# Nanobody substitutions against a 5-oxoprolinase subunit B family protein

The target was a 5-oxoprolinase subunit B family protein from Actinomycetes, possibly a single domain of it.

Target sequence: MTFAPGAGGVVRRLIGETLAGLDGDGAGAARAAGALVTIPVRYDGPDLAEVARRSGLTAAEVVSRHCAPTYVAEFIGFAPGFAYLGGLDPALRLPRLESPRTRVPAGAVGIAGDYTAVYPRPSPGGWLLLGTTTMTLFDLAEDPPTPLRAGARVRFEAIG

Starting nanobody, numbered sequentially: EVQLVESGGGLVQAGGSLRLSCAASGFTSSLIVSTWYRQAPGKEREWVAAITPDGSTSYADSVKGRFTISRDNSKNTVYLQMNSLKPEDTAVYYCNVLEIEGLDIRPQYWGQGTQVTVSS

Predicted complex (target, then binder):
Amino acid sequence: MTFAPGAGGVVRRLIGETLAGLDGDGAGAARAAGALVTIPVRYDGPDLAEVARRSGLTAAEVVSRHCAPTYVAEFIGFAPGFAYLGGLDPALRLPRLESPRTRVPAGAVGIAGDYTAVYPRPSPGGWLLLGTTTMTLFDLAEDPPTPLRAGARVRFEAIG
Amino acid sequence: EVQLVESGGGLVQAGGSLRLSCAASGFTSSLIVSTWYRQAPGKEREWVAAITPDGSTSYADSVKGRFTISRDNSKNTVYLQMNSLKPEDTAVYYCNVLEIEGLDIRPQYWGQGTQVTVSS
Repeated sequence: MTFAPGAGGVVRRLIGETLAGLDGDGAGAARAAGALVTIPVRYDGPDLAEVARRSGLTAAEVVSRHCAPTYVAEFIGFAPGFAYLGGLDPALRLPRLESPRTRVPAGAVGIAGDYTAVYPRPSPGGWLLLGTTTMTLFDLAEDPPTPLRAGARVRFEAIG
Repeated sequence: EVQLVESGGGLVQAGGSLRLSCAASGFTSSLIVSTWYRQAPGKEREWVAAITPDGSTSYADSVKGRFTISRDNSKNTVYLQMNSLKPEDTAVYYCNVLEIEGLDIRPQYWGQGTQVTVSS
């Protein structure tokens, strides 16, 4: 199992906080770290009820606690646009599935251990799936190709 | 058994430097993400920096340009070089490691922490 370093990313314009004037060129990626990415989520994931049961919460409380923090993209995995978002509520810090799913769809929003993340493309994975987003988080036509670079600030917003 | 030992903390005047070390043993994979966190008294734990298996680094805004994370694979040791220290950097610094398997994560491991105190 190996990482694929140097894979290109895709930039998406975000519907959340818009921060003009501080996206410096020549100053490196740090300039965008103050921008807030808001990701709309339909909490229809197949593991939502199980997460509620294991955490001792109702499904509504799971959703509320998943939406409340402002997360930080601590690092990017080998899949372009797959950011490991730190700051997960302690009640939601559950281990991944013992047997990963063979295919998790793009846009799936999951939790595992101390992290939450959004799958930018279909792939195998064992994260507990809380919901889905239709927001594009990796697009080669954008510059940068993903808003979820290291240091990015992220919130989730429940939608009906 | 995974073990993490932090060292290198201490008292330093503002503007000074320290180098923290995190020596790791007991891992079964070389796909390790190493992360530094810090916690000041009465505050929540704060992410500081991370280094991935491919050597990519990331930093919180509050430390970018002043702190550098690095790794010596021959010693299984991760370092945090802290320059231009400010009183606001005063905290217990914790090393964290995580094994990656595909996109999935395994349980994290934490060190005991090392105190950094920056006097004005």

All structures and binding effects described here were predicted computationally, not measured.

Variant 1. L103N changed a CDR3 leucine that lay against target Phe82 and Tyr119 and hydrogen-bonded through its backbone to Tyr84 and Trp127. With L103N introduced, predicted affinity rose, and the variant became the parent sequence. Asn103 kept the backbone bonds and the Phe82 contact but left Tyr119, while binder Ile105 lost target Tyr115. The contacts did not explain the gain, though a large hydrophobic side chain was apparently unnecessary here.

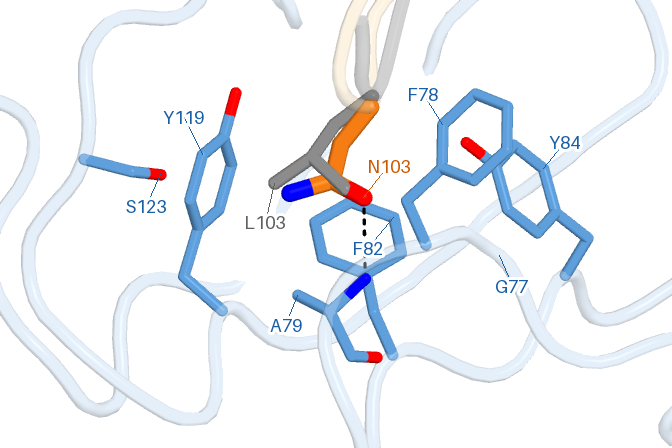
L103N near target Phe82, Tyr84 and Tyr119, with the old side chain gray, the new one orange and target residues blue. Only one of the repeated predictions is pictured each time, with dashes for its possible hydrogen bonds; a bond that most other predictions lack is treated as absent in the text.

Variant 2. D104S replaced a CDR3 aspartate that rested on target Arg96 and Gly125 and hydrogen-bonded to the Gly126 backbone. With D104S, predicted binding came out far weaker than for the parent sequence. The variant could not be placed reliably on the target. Serine is shorter and uncharged, so it probably could neither reach the glycine loop as well nor complement Arg96.

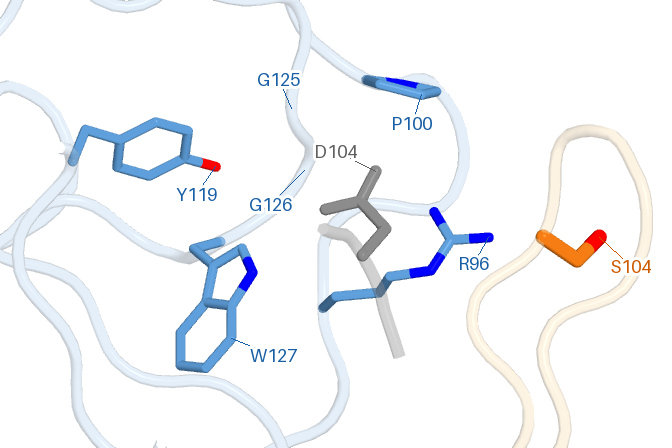
D104S overlaid on the parent pose, with target Arg96, Gly125 and Gly126.

Variant 3. T35S removed a methyl group from a CDR1 threonine that only grazed target Glu74. When it was introduced into the parent sequence, modelled binding was weakened. Ser35 made no lasting target contact, and the pose shifted. The branched threonine may have helped support the binder surface facing Glu74.

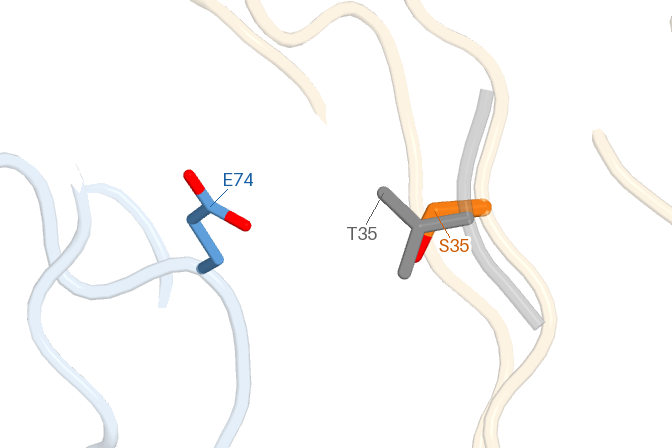
T35S beside target Glu74.

Variant 4. L31Y+T57I+N103F+R106Y altered all three CDRs. Leu31 had touched target Phe78, Thr57 had no regular contact, Asn103 lay on Phe82, and Arg106 sat near the like-charged target Arg96. With these substitutions introduced, computed affinity fell. Tyr31 hydrogen-bonded to the Gly77 and Phe78 backbone, Phe103 spread over Ala79, Phe82, Tyr119, Pro120 and Ser123, Tyr106 just brushed Arg96, and Ile57 stayed free. The pose shifted, and binder Thr52 lost target Phe75. The larger rings may have displaced the binder, but no single substitution could be blamed.

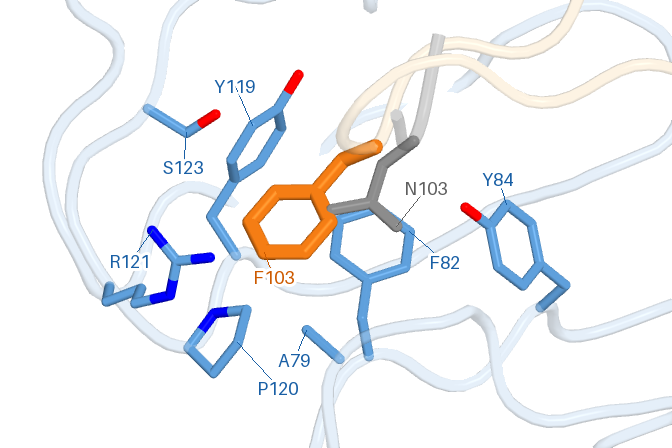
N103F among target Ala79, Phe82, Tyr119 and Ser123.

Variant 5. P53G replaced a CDR2 proline in marginal contact with target Phe78. With P53G, binding was predicted to be much weaker than for the parent sequence. Gly53 had no stable contact, and the pose shifted, although binder Asp104 gained a salt bridge to target Arg96. Proline restricts the backbone and glycine frees it, so the cost probably lay in a less well-ordered CDR2.

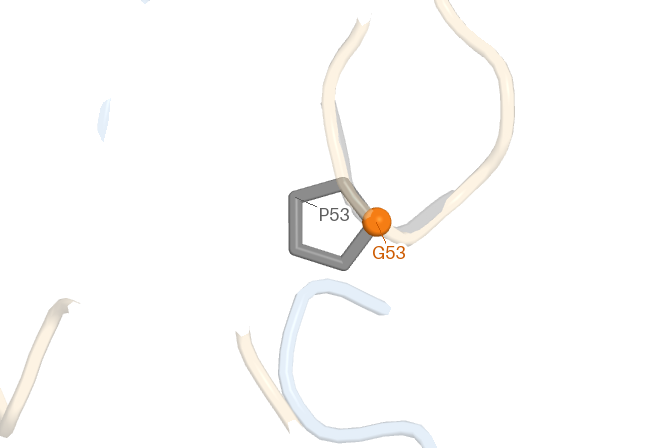
P53G, with the parent overlaid on the new pose and no target residue close enough to draw.

Variant 6. P107K changed a CDR3 proline with no persistent target contact. When it was introduced, predicted binding improved, and this variant became the parent sequence. Lys107 also stayed off the target, but the pose shifted. Binder Asn103 gained a hydrogen bond to the target Phe78 backbone, Ile105 regained Tyr115, and Gln108 now hydrogen-bonded to Asp114, while binder Ile100 left Phe78. Removing the proline may have let CDR3 settle into a better fit.

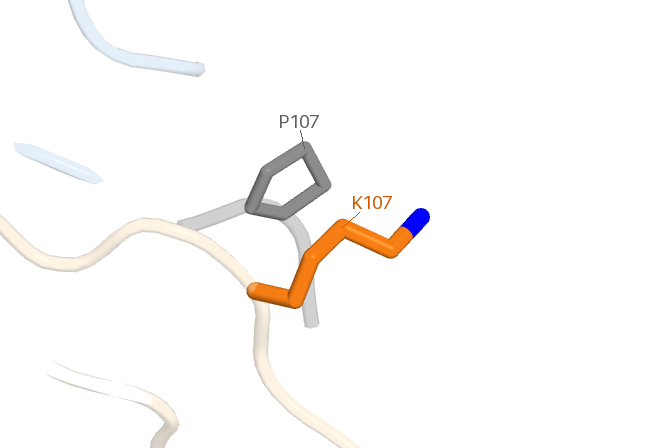
P107K, with no target residue within drawing distance.

Variant 7. T35I+N103A+D104E+R106G involved Thr35 and Arg106, which skimmed target Glu74 and Arg96 respectively, and the more closely engaged Asn103 and Asp104. Asn103 had hydrogen-bonded to the target backbone at Phe78 and Ala79, and Asp104 at Gly126. With the set introduced, predicted affinity fell sharply. The binder adopted a different pose, in which Glu104 formed a salt bridge with Arg96 and reached Phe82 and Tyr119, while Ala103 lacked the backbone bonds to Tyr84 and Trp127. Ile35 and Gly106 contributed little contact. The longer acid may have pushed the loop out of register, though it was not tested alone.

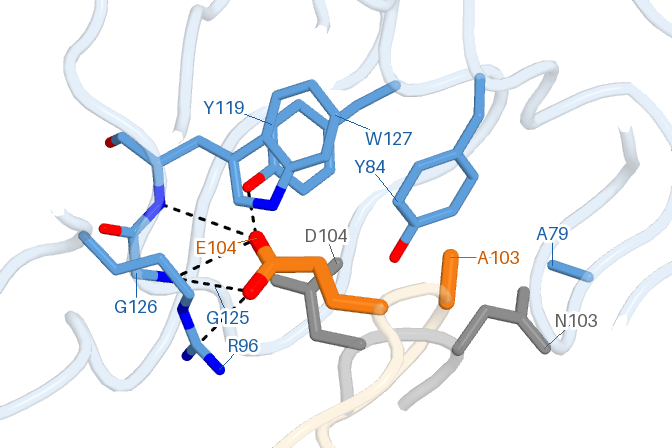
D104E+N103A near target Ala79, Arg96 and Tyr119, with the parent overlaid on the new pose.

Variant 8. Q108E put a negative charge on the CDR3 glutamine that hydrogen-bonded to target Asp114. With Q108E, computed binding came out far weaker than for the parent sequence. Glu108 held no target contact, the pose shifted, and binder Asp104 lost target Gly125 while gaining a salt bridge to Arg96. Glutamate lacks the amide's hydrogen-bond donor and was probably repelled by Asp114.

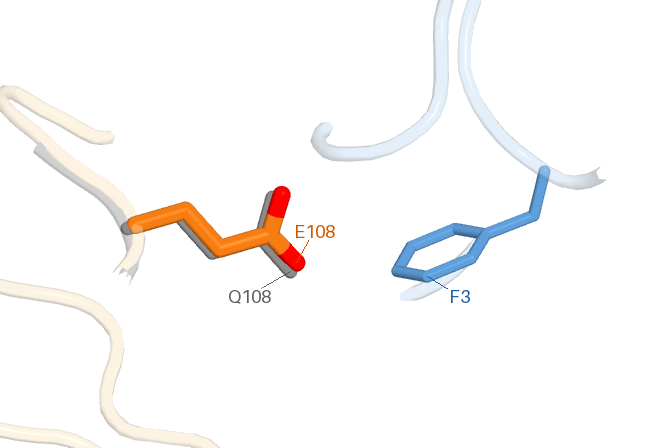
Q108E near target Phe3, with the parent overlaid on the new pose.

Variant 9. A50F+L98M+N103L+D104Y changed Ala50 in CDR2, which lay on target Phe75, and Leu98 in CDR3, which lay on Phe75 and Tyr115. It also replaced the hydrogen-bonding Asn103 and Asp104. When these were introduced, modelled binding was greatly weakened. No dependable pose emerged. Losing Asp104 was a likely contributor, given variant 2, and Phe50 may have crowded target Phe75.

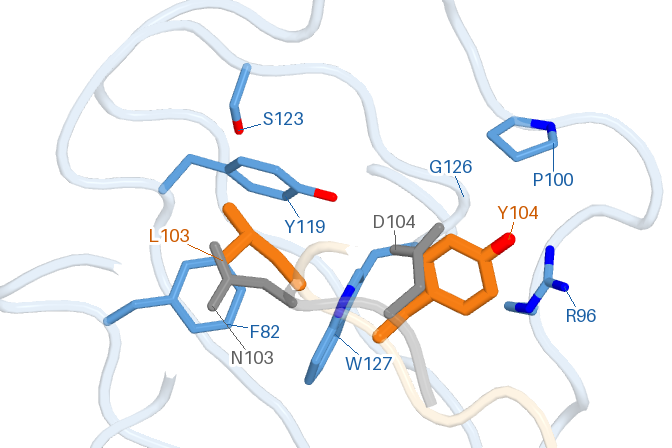
N103L+D104Y overlaid on the parent pose, with target Phe82, Arg96 and Trp127.

Variant 10. N96S+N103S+D104G+I105V shortened CDR3 side chains. Binder Asn96 had lightly touched target Tyr115, Asn103 and Asp104 had bonded to the target backbone, and Ile105 had nestled against Tyr84, Tyr115 and Trp127. With these introduced, expected affinity dropped steeply. The binder had no well-defined placement. Trimming so much of the loop probably removed polar anchoring and hydrophobic packing together.

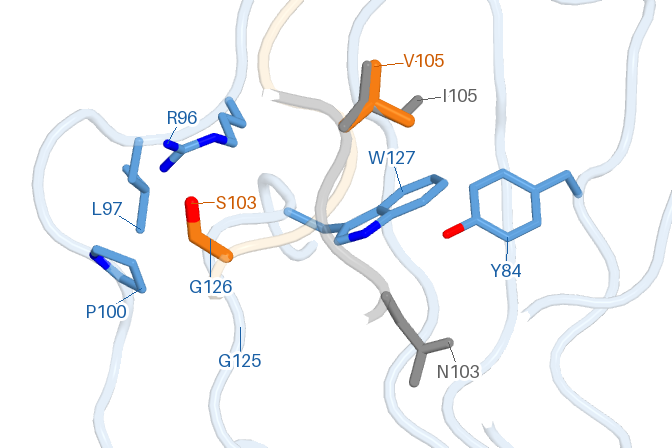
N103S+I105V overlaid on the parent pose, with target Tyr84, Arg96 and Trp127.

Variant 11. I32R replaced a CDR1 isoleucine that did not regularly touch the target. With I32R, predicted binding came out about equal to that of the parent sequence, which was retained. Arg32 found no partner either. The position probably faced away from the interface, leaving room for a long, charged side chain.

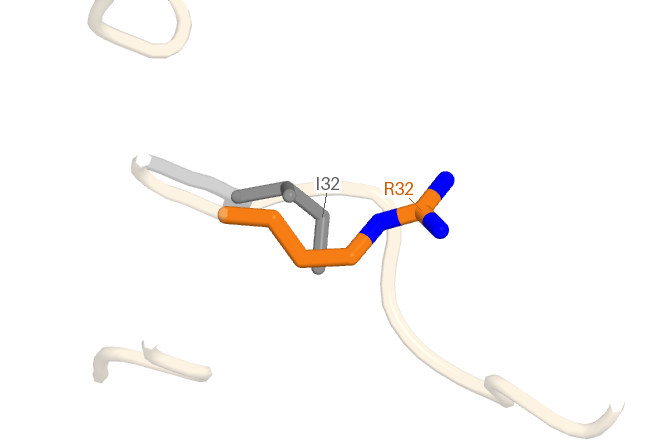
I32R, with no target residue near enough to show.

Variant 12. S58A+N103I+D104M+R106K changed Ser58 in CDR2, which hydrogen-bonded to the target Glu74 backbone. It also replaced Asn103 and Asp104, bonded to the Phe78 and Gly126 loops, and Arg106 at the edge of target Arg96. When these were introduced, computed binding was severely weakened. No trustworthy pose was obtained. The new side chains at 58, 103 and 104 were all nonpolar, so lost hydrogen bonding was a plausible cause.

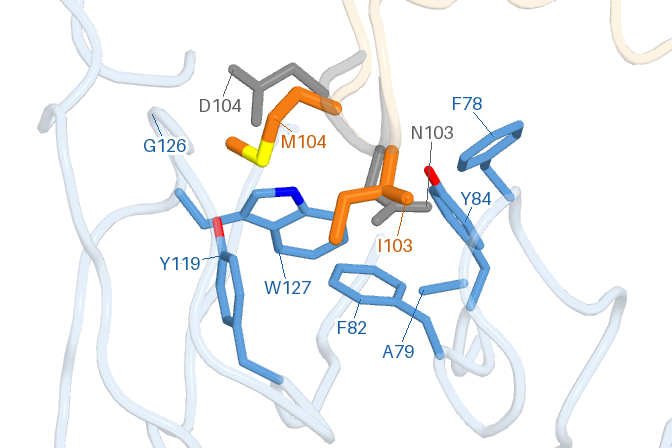
N103I+D104M overlaid on the parent pose, with target Phe78, Phe82 and Gly126.

Variant 13. T52V+G102D+N103F+I105L replaced Thr52 on target Phe75, Gly102 at the fringe of Phe78, Asn103 against Phe82, and Ile105 among Tyr84, Tyr115 and Trp127. With these introduced, predicted affinity fell a long way. The pose shifted, with Val52 still on Phe75 and Asp102 off the target. Phe103 covered more surface but lost the hydrogen bonds to Phe78, Ala79 and Trp127, while Leu105 touched Ala112 and Trp127 but left both tyrosines. As in variant 4, broader packing at 103 seemed not to offset the other changes.

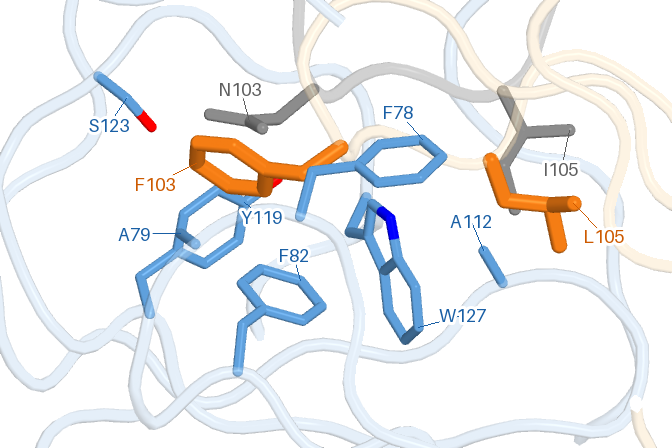
N103F+I105L with target Phe78, Phe82, Ala112 and Trp127.

Variant 14. V33I+L98I+I105V+Q108M altered Val33 on target Phe75, Leu98 on Phe75 and Tyr115, Ile105 in its aromatic cluster, and Gln108, the partner of Asp114. With this set, modelled binding came out much weaker than for the parent sequence. Ile33 and Ile98 kept their contacts, but Val105 reached only Tyr84, and Met108 lay on Asp114 and Tyr115 without hydrogen bonding. The pose shifted, and binder Asn103 lost its bonds to target Phe78 and Ala79. The changes at 105 and 108 were the likeliest causes, though neither was isolated.

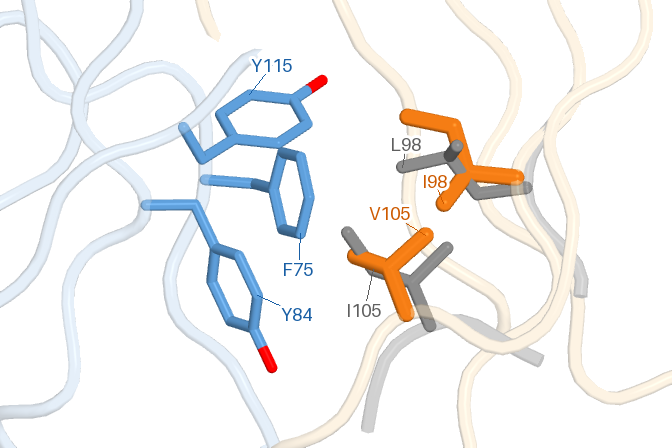
I105V+L98I near target Phe75, Tyr84 and Tyr115, with the parent overlaid on the new pose.

Variant 15. L31N+D54G+T57L+I105P changed three CDR1 and CDR2 residues without stable contacts, plus Ile105, which met the target's aromatic cluster and hydrogen-bonded through its backbone to Arg96. When these were introduced, predicted binding improved, making this the parent sequence. Asn31, Gly54 and Leu57 remained off the target. Pro105 gave up the backbone bond and Tyr115 but fitted against Tyr84, Ala112 and Trp127. Binder Trp47, Leu98 and Arg106 gained packing on target Gly151, Tyr84 and Arg96, respectively. Proline may have stiffened CDR3 in a useful shape, but the gain belonged to the whole set.

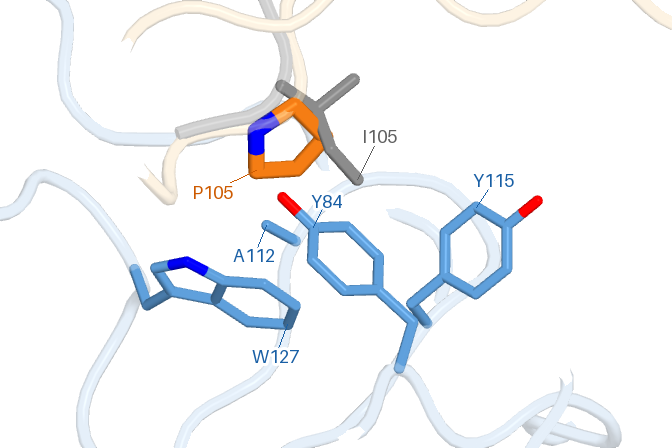
I105P among target Tyr84, Ala112, Tyr115 and Trp127.

Variant 16. G102K added a long, charged side chain where a CDR3 glycine just reached target Phe78. With G102K introduced, computed affinity fell heavily. Lys102 made no sustained contact, and the pose shifted. Asp102 had also appeared in a variant predicted to bind poorly, so the loop may have needed a backbone turn that glycine adopts most easily.

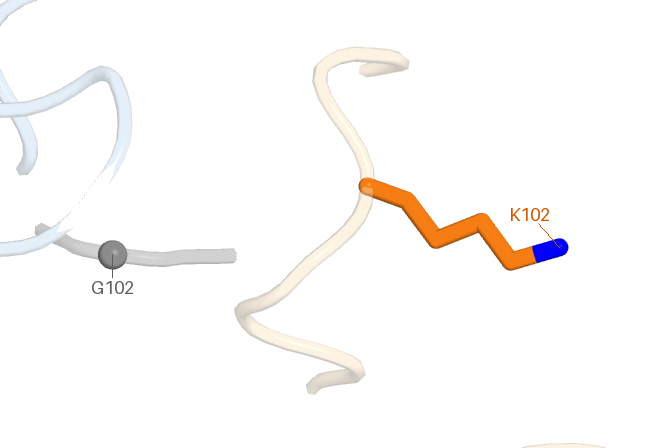
G102K, with the parent overlaid on the new pose and no target residue in drawing range.

The best design overall was variant 15, carrying L31N+D54G+T57L+L103N+I105P+P107K. It was predicted to bind far better than the starting nanobody, with a confidently modelled interface.

Final sequence: EVQLVESGGGLVQAGGSLRLSCAASGFTSSNIVSTWYRQAPGKEREWVAAITPGGSLSYADSVKGRFTISRDNSKNTVYLQMNSLKPEDTAVYYCNVLEIEGNDPRKQYWGQGTQVTVSS

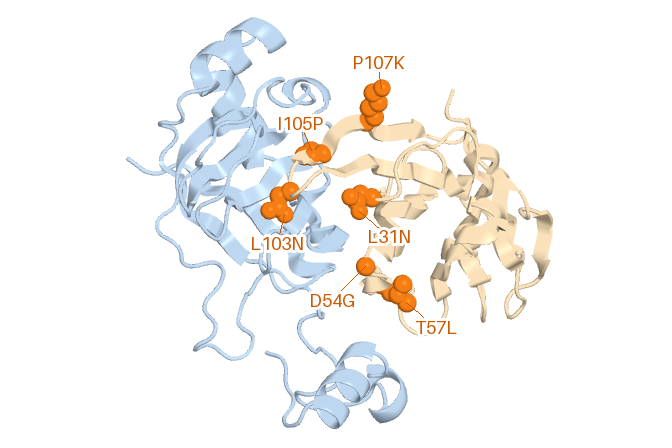
The final complex, with the target pale blue, the binder pale orange and side chains differing from the start as orange spheres.

The predictions favored a CDR3 that combined short polar side chains with compact hydrophobic packing. Asp104 suited the site between target Arg96 and the Gly125–Gly126 loop, and every variant replacing it fared far worse. Asn103 was preferred to leucine and hydrogen-bonded to the target Ala79 backbone, while its own backbone bonded to Tyr84 and Trp127. Binder Leu98 and Pro105 supplied nonpolar surface against target Tyr84 and its neighbors, and the neutral amide of Gln108 paired with Asp114 and Tyr115.

Outside CDR3, the favored design placed small side chains (Val33, Ala50 and Thr52) around target Phe75. Binder Tyr37 and Ser58 hydrogen-bonded to target Glu74, and Trp47 covered Val72, Glu74 and Gly151, although Tyr37 and Trp47 were never varied.

Residues with little direct contact also mattered: the predictions preferred Thr35, Pro53 and Gly102, and lysine over proline at 107. They argued against an acid facing target Asp114, a loosened CDR2, and any replacement of Asp104. Combinations that added bulky hydrophobic groups at 103 were also disfavored, even when they touched more of the target.